# Side-chain changes in a minibinder against a Bifidobacterium ASCH domain protein

The target was an ASCH domain-containing protein from an unclassified Bifidobacterium, and the sequence used may be just one domain of it. All structures and binding effects here were computed, not measured, and may be mistaken.

Target sequence: MTNSHSESDDIASRQDDIVDLASLERDEYGFPGPMRDSLVEAILEGRKTRTTSLLVEYQHDREPLPQVGKLAVVVDSEDKPVCVTRLMEVTVCKISDITDEHARGEGEGYGDVAGWRKAHEQFWESDEFREEIGDPNFKINDDTEVVCERFSVVKRL

Starting binder, 64 residues: MDEFDPNMNPPELMLYLFRLYLAARSSRGEAEIYAFMDRVQDENPDRVPFFSFSRLFRRIRRRR

A model of the two together, with the target as the first chain:
Amino acid sequence: MTNSHSESDDIASRQDDIVDLASLERDEYGFPGPMRDSLVEAILEGRKTRTTSLLVEYQHDREPLPQVGKLAVVVDSEDKPVCVTRLMEVTVCKISDITDEHARGEGEGYGDVAGWRKAHEQFWESDEFREEIGDPNFKINDDTEVVCERFSVVKRL
Amino acid sequence: MDEFDPNMNPPELMLYLFRLYLAARSSRGEAEIYAFMDRVQDENPDRVPFFSFSRLFRRIRRRR
């Protein structure tokens, strides 16, 4: 029985760059069809590197925030993996602190925060979203906490 | 389920599609609802919302 630990460690270290896709969470952007196709294209072309959720969504689901370094697989409208992303930054901040850079990085065509915020508030203050988070009176205000994520494509599939 | 209104602006279409998606998360009729959502988007390309739901979709699937 040999204890050539350095060779085994080297092989294992290199395999850290080869991700087991079946172990990764699957990220679905938008609804299947033209919307998802456009969002996936933006991710693959590097136009979309950021996404935003509300902190209350994590609190409602009793889930921890994602950790920097987390890998996920992005799927297309046919539920097929197209790339692996790595979470590069996670920031919890007030929605009033969101920058134009973050809004543009959503890759959704917003040139500034104002356009970004108007569209997102309309969705987040809908009766449908309020029901999903269990708060029929939910409102966005300047102190509302958001989870801002920045990610990069680390492997194309 | 409300009828499709061809005069919906992009935010209204987003909410309409979201309501369809929530209905589809029931096991009955899911595939037909998704196909209808895809057709609505294909027939209204200038009004398709460009908005990410990555976190929300994971939560919706787990509830069913």

The binder met the target with three helices and a loop. Binder M14, L17, F18 and Y21 in helix 1, M37 in helix 2 and F53 in the loop gathered around target F31. Several of them also reached target F123, as did binder F51 and L56. The loop preceding helix 3 ran past target M35, S38 and E108, and the arginines of helix 3 formed salt bridges with target E25, D27, E28, D61, E63 and E132. This design was the first lead, and each step was built on and compared with the current lead.

## Step 1: positions 17, 21, 53 and 58

The changes were L to V at position 17, Y to V at position 21, F to V at position 53 and R to Y at position 58. Together they were predicted to impair binding, and the lead stayed as it was.

The variant could not be placed reliably on the target. In the lead, binder L17, Y21 and F53 all touched target F31, while binder R58 paired with target E25 and D27. The shorter valines probably left F31 less covered, and tyrosine cannot form salt bridges, but no single change could be blamed.

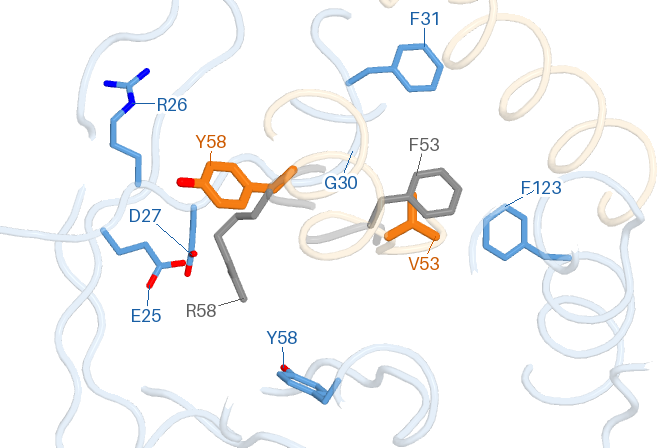
R to Y at position 58 and F to V at position 53 near target E25, D27, F31 and F123, with old side chains gray, new ones orange and target residues blue. Only one of the repeated predictions is pictured each time, with dashes for its possible hydrogen bonds; the text follows the consensus of the predictions, so the two can differ.

## Step 2: position 21

With Y to Q at position 21, the modelled interaction got weaker, and the change was dropped.

Binder Y21 had rested against target F31 from helix 1, whereas the glutamine variant had no dependable pose. Glutamine can hydrogen bond but lacks a broad, flat ring, which suggested that the aromatic surface mattered here.

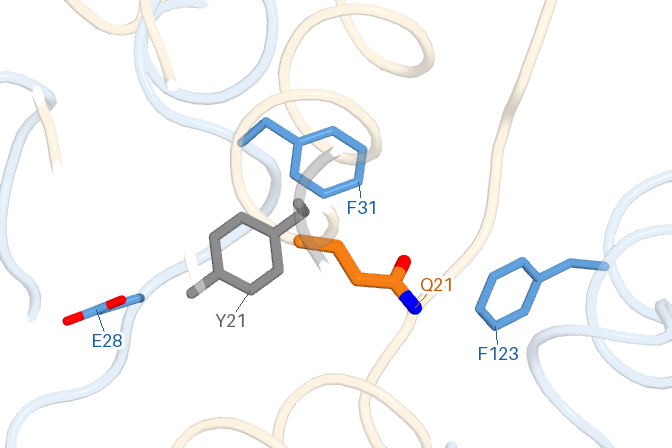
Y to Q at position 21, overlaid on the earlier design's pose, with target E28, F31 and F123.

## Step 3: position 22

Changing L to V at position 22 left computed binding about level, so the current lead was retained.

Binder L22, in helix 1, had touched target E132, and valine made no lasting contact. Elsewhere, binder L56 picked up E132 and binder Y21 gained a hydrogen bond to target R36, while binder V48 and P49 left target M35. Leucine against a charged side chain was probably a minor contact, easily replaced.

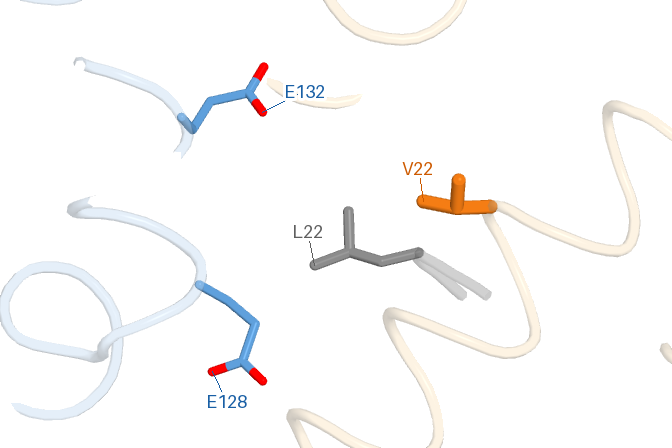
L to V at position 22, with target E128 and E132.

## Step 4: positions 18, 49, 54 and 56

This step combined F to L at position 18, P to A at position 49, S to A at position 54 and L to H at position 56. Computed binding went down, and none was kept.

No trustworthy pose emerged. Previously, binder F18 had spanned target F31, F123 and E128, binder P49 had touched target M35, binder S54 had hydrogen bonded to target D27, and binder L56 had leaned on target F123. Losing a ring and adding a polar histidine beside F123 might have hurt, though the effects could not be separated.

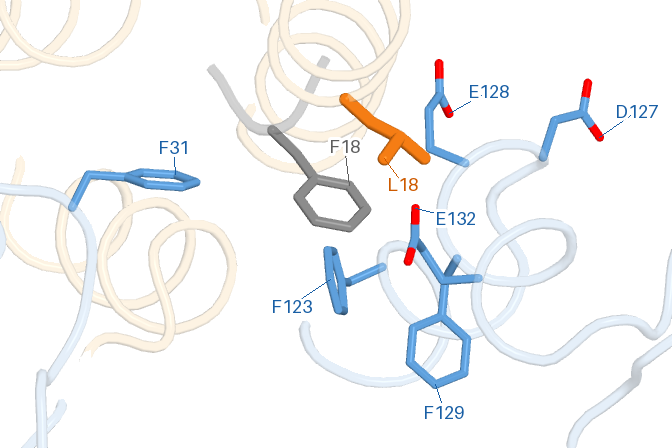
F to L at position 18, overlaid on the earlier design's pose, with target F31, F123, E128 and E132.

## Step 5: positions 18, 51, 53 and 55

F to N at position 18, F to M at position 51, F to M at position 53 and R to E at position 55 were made together. The set was expected to reduce affinity and was discarded.

Again the binder's placement was uncertain. All three replaced phenylalanines had contacted target F123, and binder R55 had formed salt bridges with target D61 and E63. Removing the rings and facing those acids with a glutamate were both plausible causes.

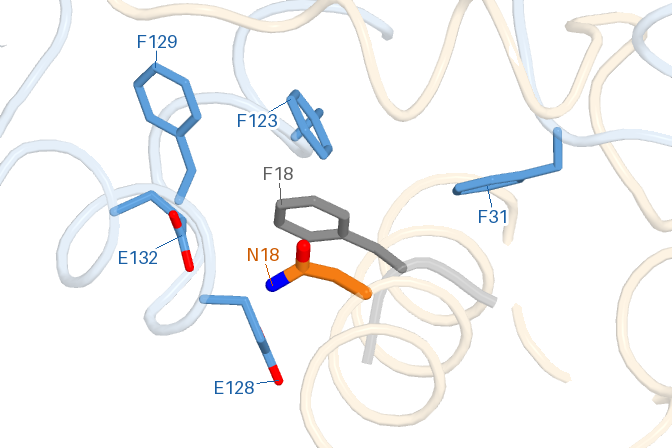
F to N at position 18, overlaid on the earlier design's pose, with target F31, F123, E128 and F129.

## Step 6: position 50

With F to L at position 50, the modelled interaction got stronger, and this variant became the current lead.

In the binder's loop, F50 had lain against target S38 and E108. Leucine kept both and also reached target M35. Nearby, binder S52 gained side-chain hydrogen bonds to target K48 and E108, although binder F18 lost touch with target F31. The smaller, branched side chain may have let the loop settle more comfortably.

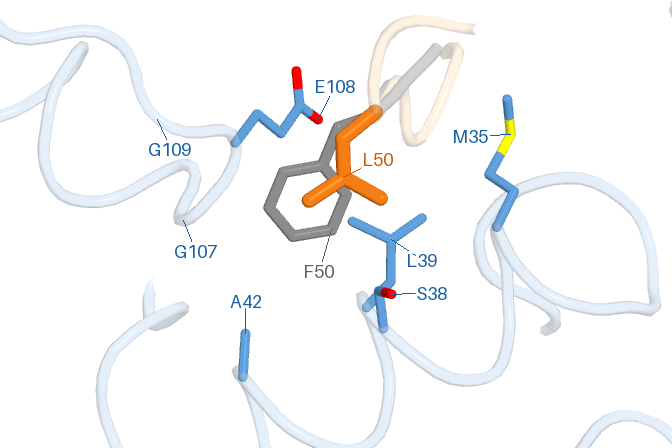
F to L at position 50, with target M35, S38, L39 and E108.

## Step 7: position 57

F to L at position 57 was predicted to improve binding greatly, and it was carried into a new lead.

In the preceding lead, binder F57 in helix 3 only grazed target E28. Leucine sat against both E28 and target G30. In helix 1, binder F18 regained target F31, binder L15 reached target E128, and binder R25 formed a salt bridge with target E28. The ring had perhaps been too bulky for this target loop, and leucine may have allowed both helices to seat better.

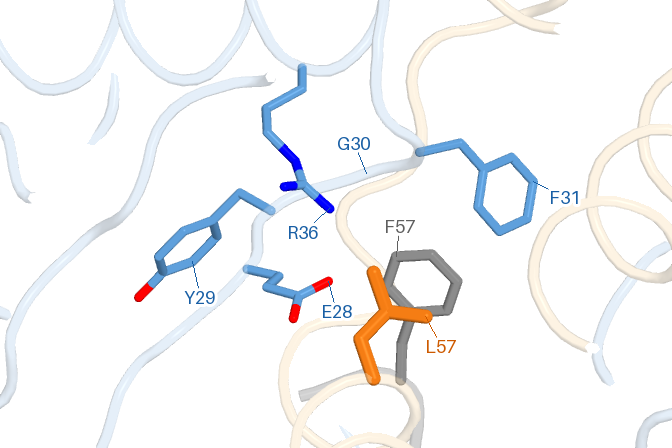
F to L at position 57, with target E28, Y29, G30 and F31.

## Step 8: positions 34, 51, 52 and 63

The changes were Y to F at position 34, F to M at position 51, S to A at position 52 and R to Q at position 63. Computed binding went up, and all four entered the current lead.

Binder F34 touched target P32 as the tyrosine had. Binder M51 kept target H120 and exchanged target F123 for A119. Binder A52 gave up the serine's side-chain hydrogen bonds to target K48 and E108, kept its backbone bonds to target G30 and E108, and met target Y29. Binder Q63 lost the salt bridge to target E132. The credit could not be assigned, but the lost polar contacts were apparently dispensable. Methionine at 51 had also appeared in step 5, a reminder that a losing combination can contain an acceptable change.

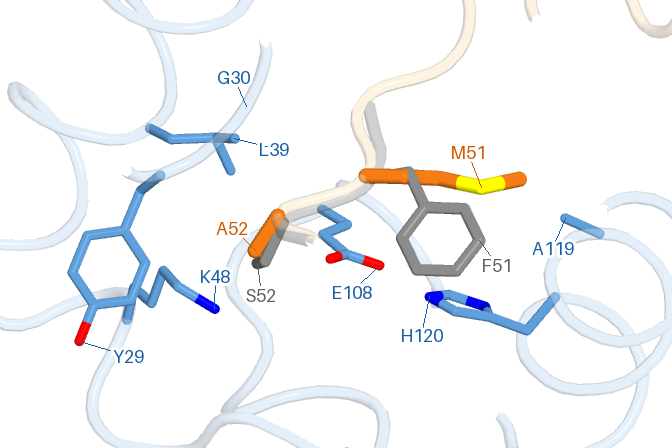
S to A at position 52 and F to M at position 51, with target Y29, G30, K48, E108, A119 and H120.

## Step 9: position 15

L to A at position 15 was predicted to be harmless but no help, and it was not adopted.

Binder L15, in helix 1, had touched target F123, S126 and E128, while alanine kept only E128. Binder P11 came against target Q122. The leucine's extra reach seemed to contribute little, perhaps because it lay toward the edge of the interface.

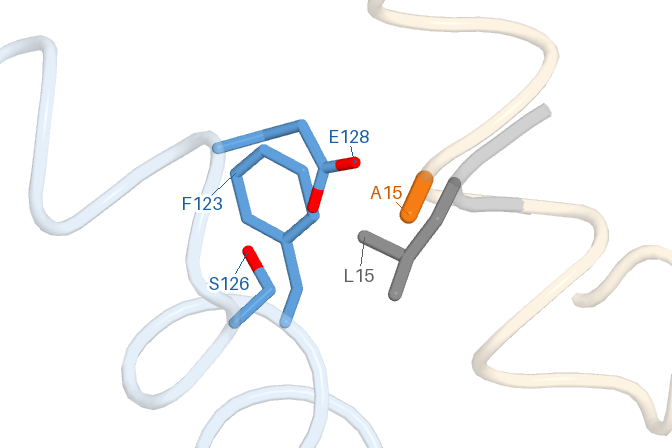
L to A at position 15, with target F123, S126 and E128.

## Step 10: position 18

Made alone, F to L at position 18 was predicted to be harmful, so the lead kept its phenylalanine.

Binder F18 had stretched across target F31, F123, E128 and E132. Leucine held F123 and E128 but lost the others, and binder L15 slipped off E128. Leucine is also hydrophobic, so the ring's size and shape probably made the difference.

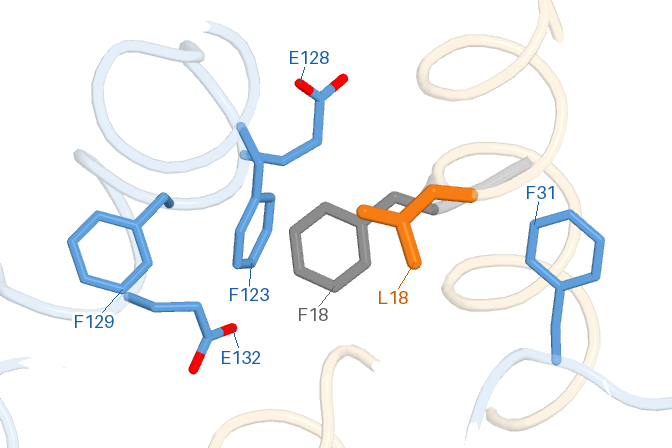
F to L at position 18, with target F31, F123, E128 and E132.

## Step 11: positions 18, 38, 40 and 52

F to L at position 18 was joined by D to A at position 38, V to I at position 40 and A to S at position 52. The modelled interaction got weaker, and the current lead stood.

Binder L18 reached target F31 this time but still missed target E132. Binder D38 had contacted target G33, whereas alanine only brushed that stretch, and neither residue at 40 engaged the target steadily. Binder S52 hydrogen bonded to target T51 but lost the backbone bond to target G30, and binder Y21 lost target E28 and P32. Given step 10, leucine at 18 was a likely contributor, even with its F31 contact intact.

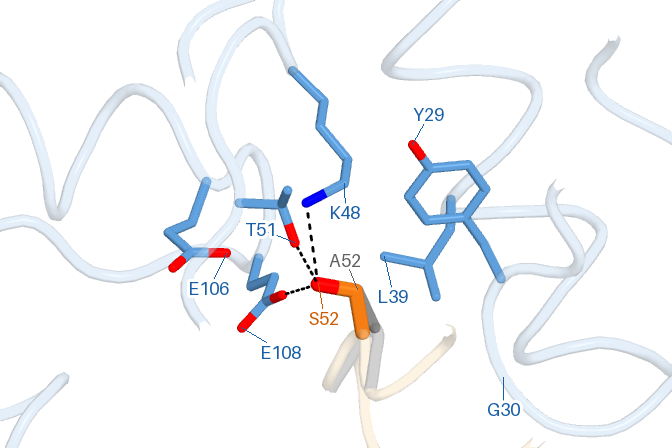
A to S at position 52, with target Y29, G30, T51 and E108.

## Step 12: position 26

After S to R at position 26, computed binding was essentially unchanged, and the serine stayed.

Binder S26, in helix 1, had no steady partner, while arginine formed a salt bridge with target E132. Binder R59 already paired with that glutamate, and exposed salt bridges often gain little because they compete with water. Either could explain the flat result.

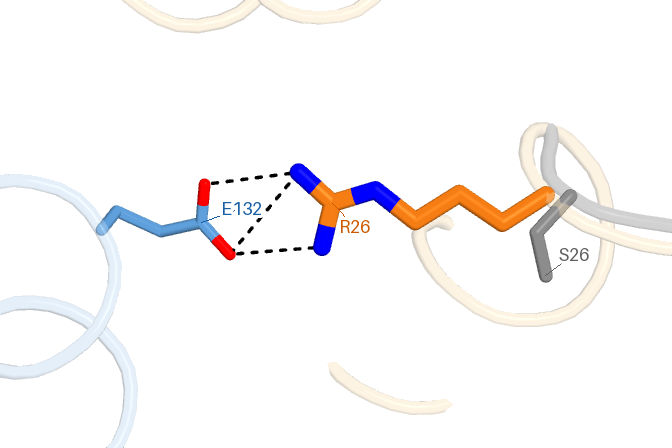
S to R at position 26, with target E132.

## Step 13: positions 19, 50, 53 and 57

This variant carried R to H at position 19, L to I at position 50, F to Y at position 53 and L to F at position 57. It was expected to reduce affinity sharply and was set aside.

No reliable pose was found. In the lead, binder R19 paired with target E128, binder L50 fitted against target M35, S38 and E108, binder F53 touched target F31 and F123, and binder L57 met target E28 and G30. Undoing step 7 was a natural suspect, but a weakened charge at 19, different branching at 50 or an added hydroxyl at 53 could also have contributed.

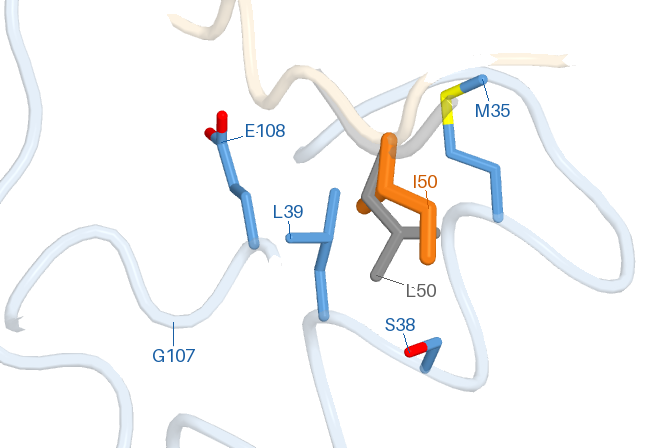
L to I at position 50, with target M35, S38, L39 and E108.

## Step 14: position 53

F to N at position 53 was predicted to impair binding severely, and the current lead was kept.

From the loop, binder F53 had bridged target F31 and F123. Asparagine left both and only skimmed target T52 and S53. Binder R25 also lost its salt bridge to target E28. A small polar side chain probably could not fill this hydrophobic site, consistent with the losses in every combination that had replaced F53.

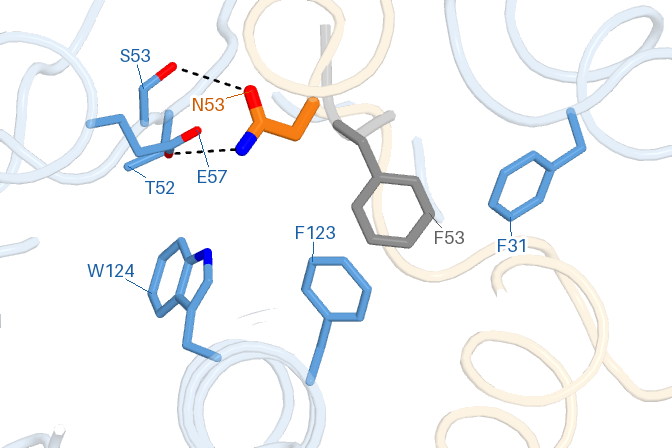
F to N at position 53, with target F31, T52, S53 and F123.

## Step 15: position 11

Changing P to F at position 11 made the modelled interaction neither clearly stronger nor weaker, and the proline was retained.

Binder P11 had scarcely reached target Q122, whereas phenylalanine lay against Q122 and target F123. Meanwhile binder M14 moved from target F31 and M35 to F123. The new contacts may simply have offset the lost ones.

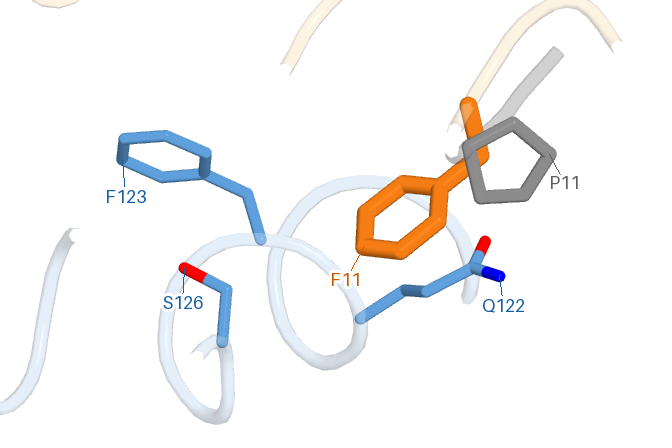
P to F at position 11, with target Q122, F123 and S126.

## Step 16: position 18

With V in place of F at position 18, computed binding went down steeply, and the change was rejected.

Valine still touched target F31, F123 and E128, but not E132. Binder M14 lost target F31 and M35, and binder L15 lost target E128. The contacts alone did not explain so large a fall. Valine is smaller than leucine and less suited to a helix, which might explain why it fared worse.

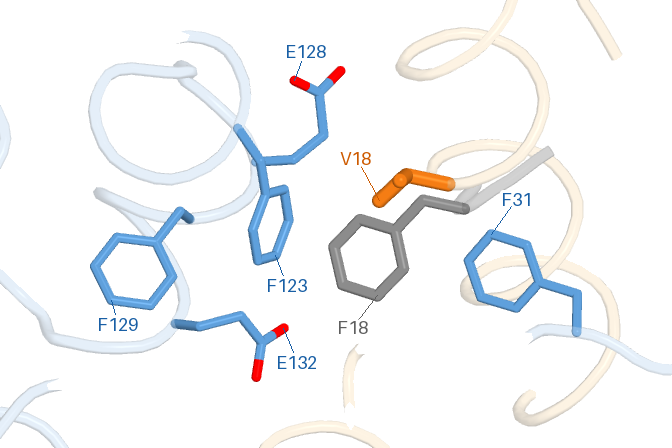
F to V at position 18, with target F31, F123, E128 and E132.

## The final design

The best design was the lead from step 8. It carried L at positions 50 and 57, F at 34, M at 51, A at 52 and Q at 63. Its predicted binding was far stronger than the starting design's, and its interface was modelled with confidence.

Final sequence: MDEFDPNMNPPELMLYLFRLYLAARSSRGEAEIFAFMDRVQDENPDRVPLMAFSRLLRRIRRQR

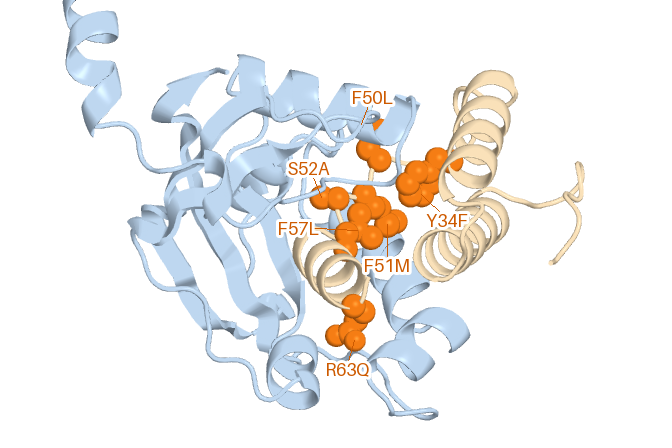
The whole final complex, with the target pale blue, the binder pale orange and side chains that differ from the start as orange spheres.

## What this target wants from a binder

The predictions favored aromatic side chains around target F31 and F123: phenylalanine at binder positions 18 and 53, and tyrosine at 21. Shrinking position 18, or putting a polar amide at 21 or 53, lowered computed binding.

Bigger was not always preferred. Leucine was favored over phenylalanine at binder position 50, beside target M35 and S38, and especially at 57, against target E28 and G30. Methionine at 51 and alanine at 52 suited the loop, though only as part of a combination.

The favored design also set binder R19, R25, R55, R58, R59, R61 and R62 against the target's acidic residues, although none was tested alone. Another arginine at 26 brought no predicted gain, and the changes at 11, 15 and 22 made little difference. Overall, the predictions favored preserving the aromatic core, fitting leucines beside it, and avoiding small or polar residues in that core and a bulky ring at 57.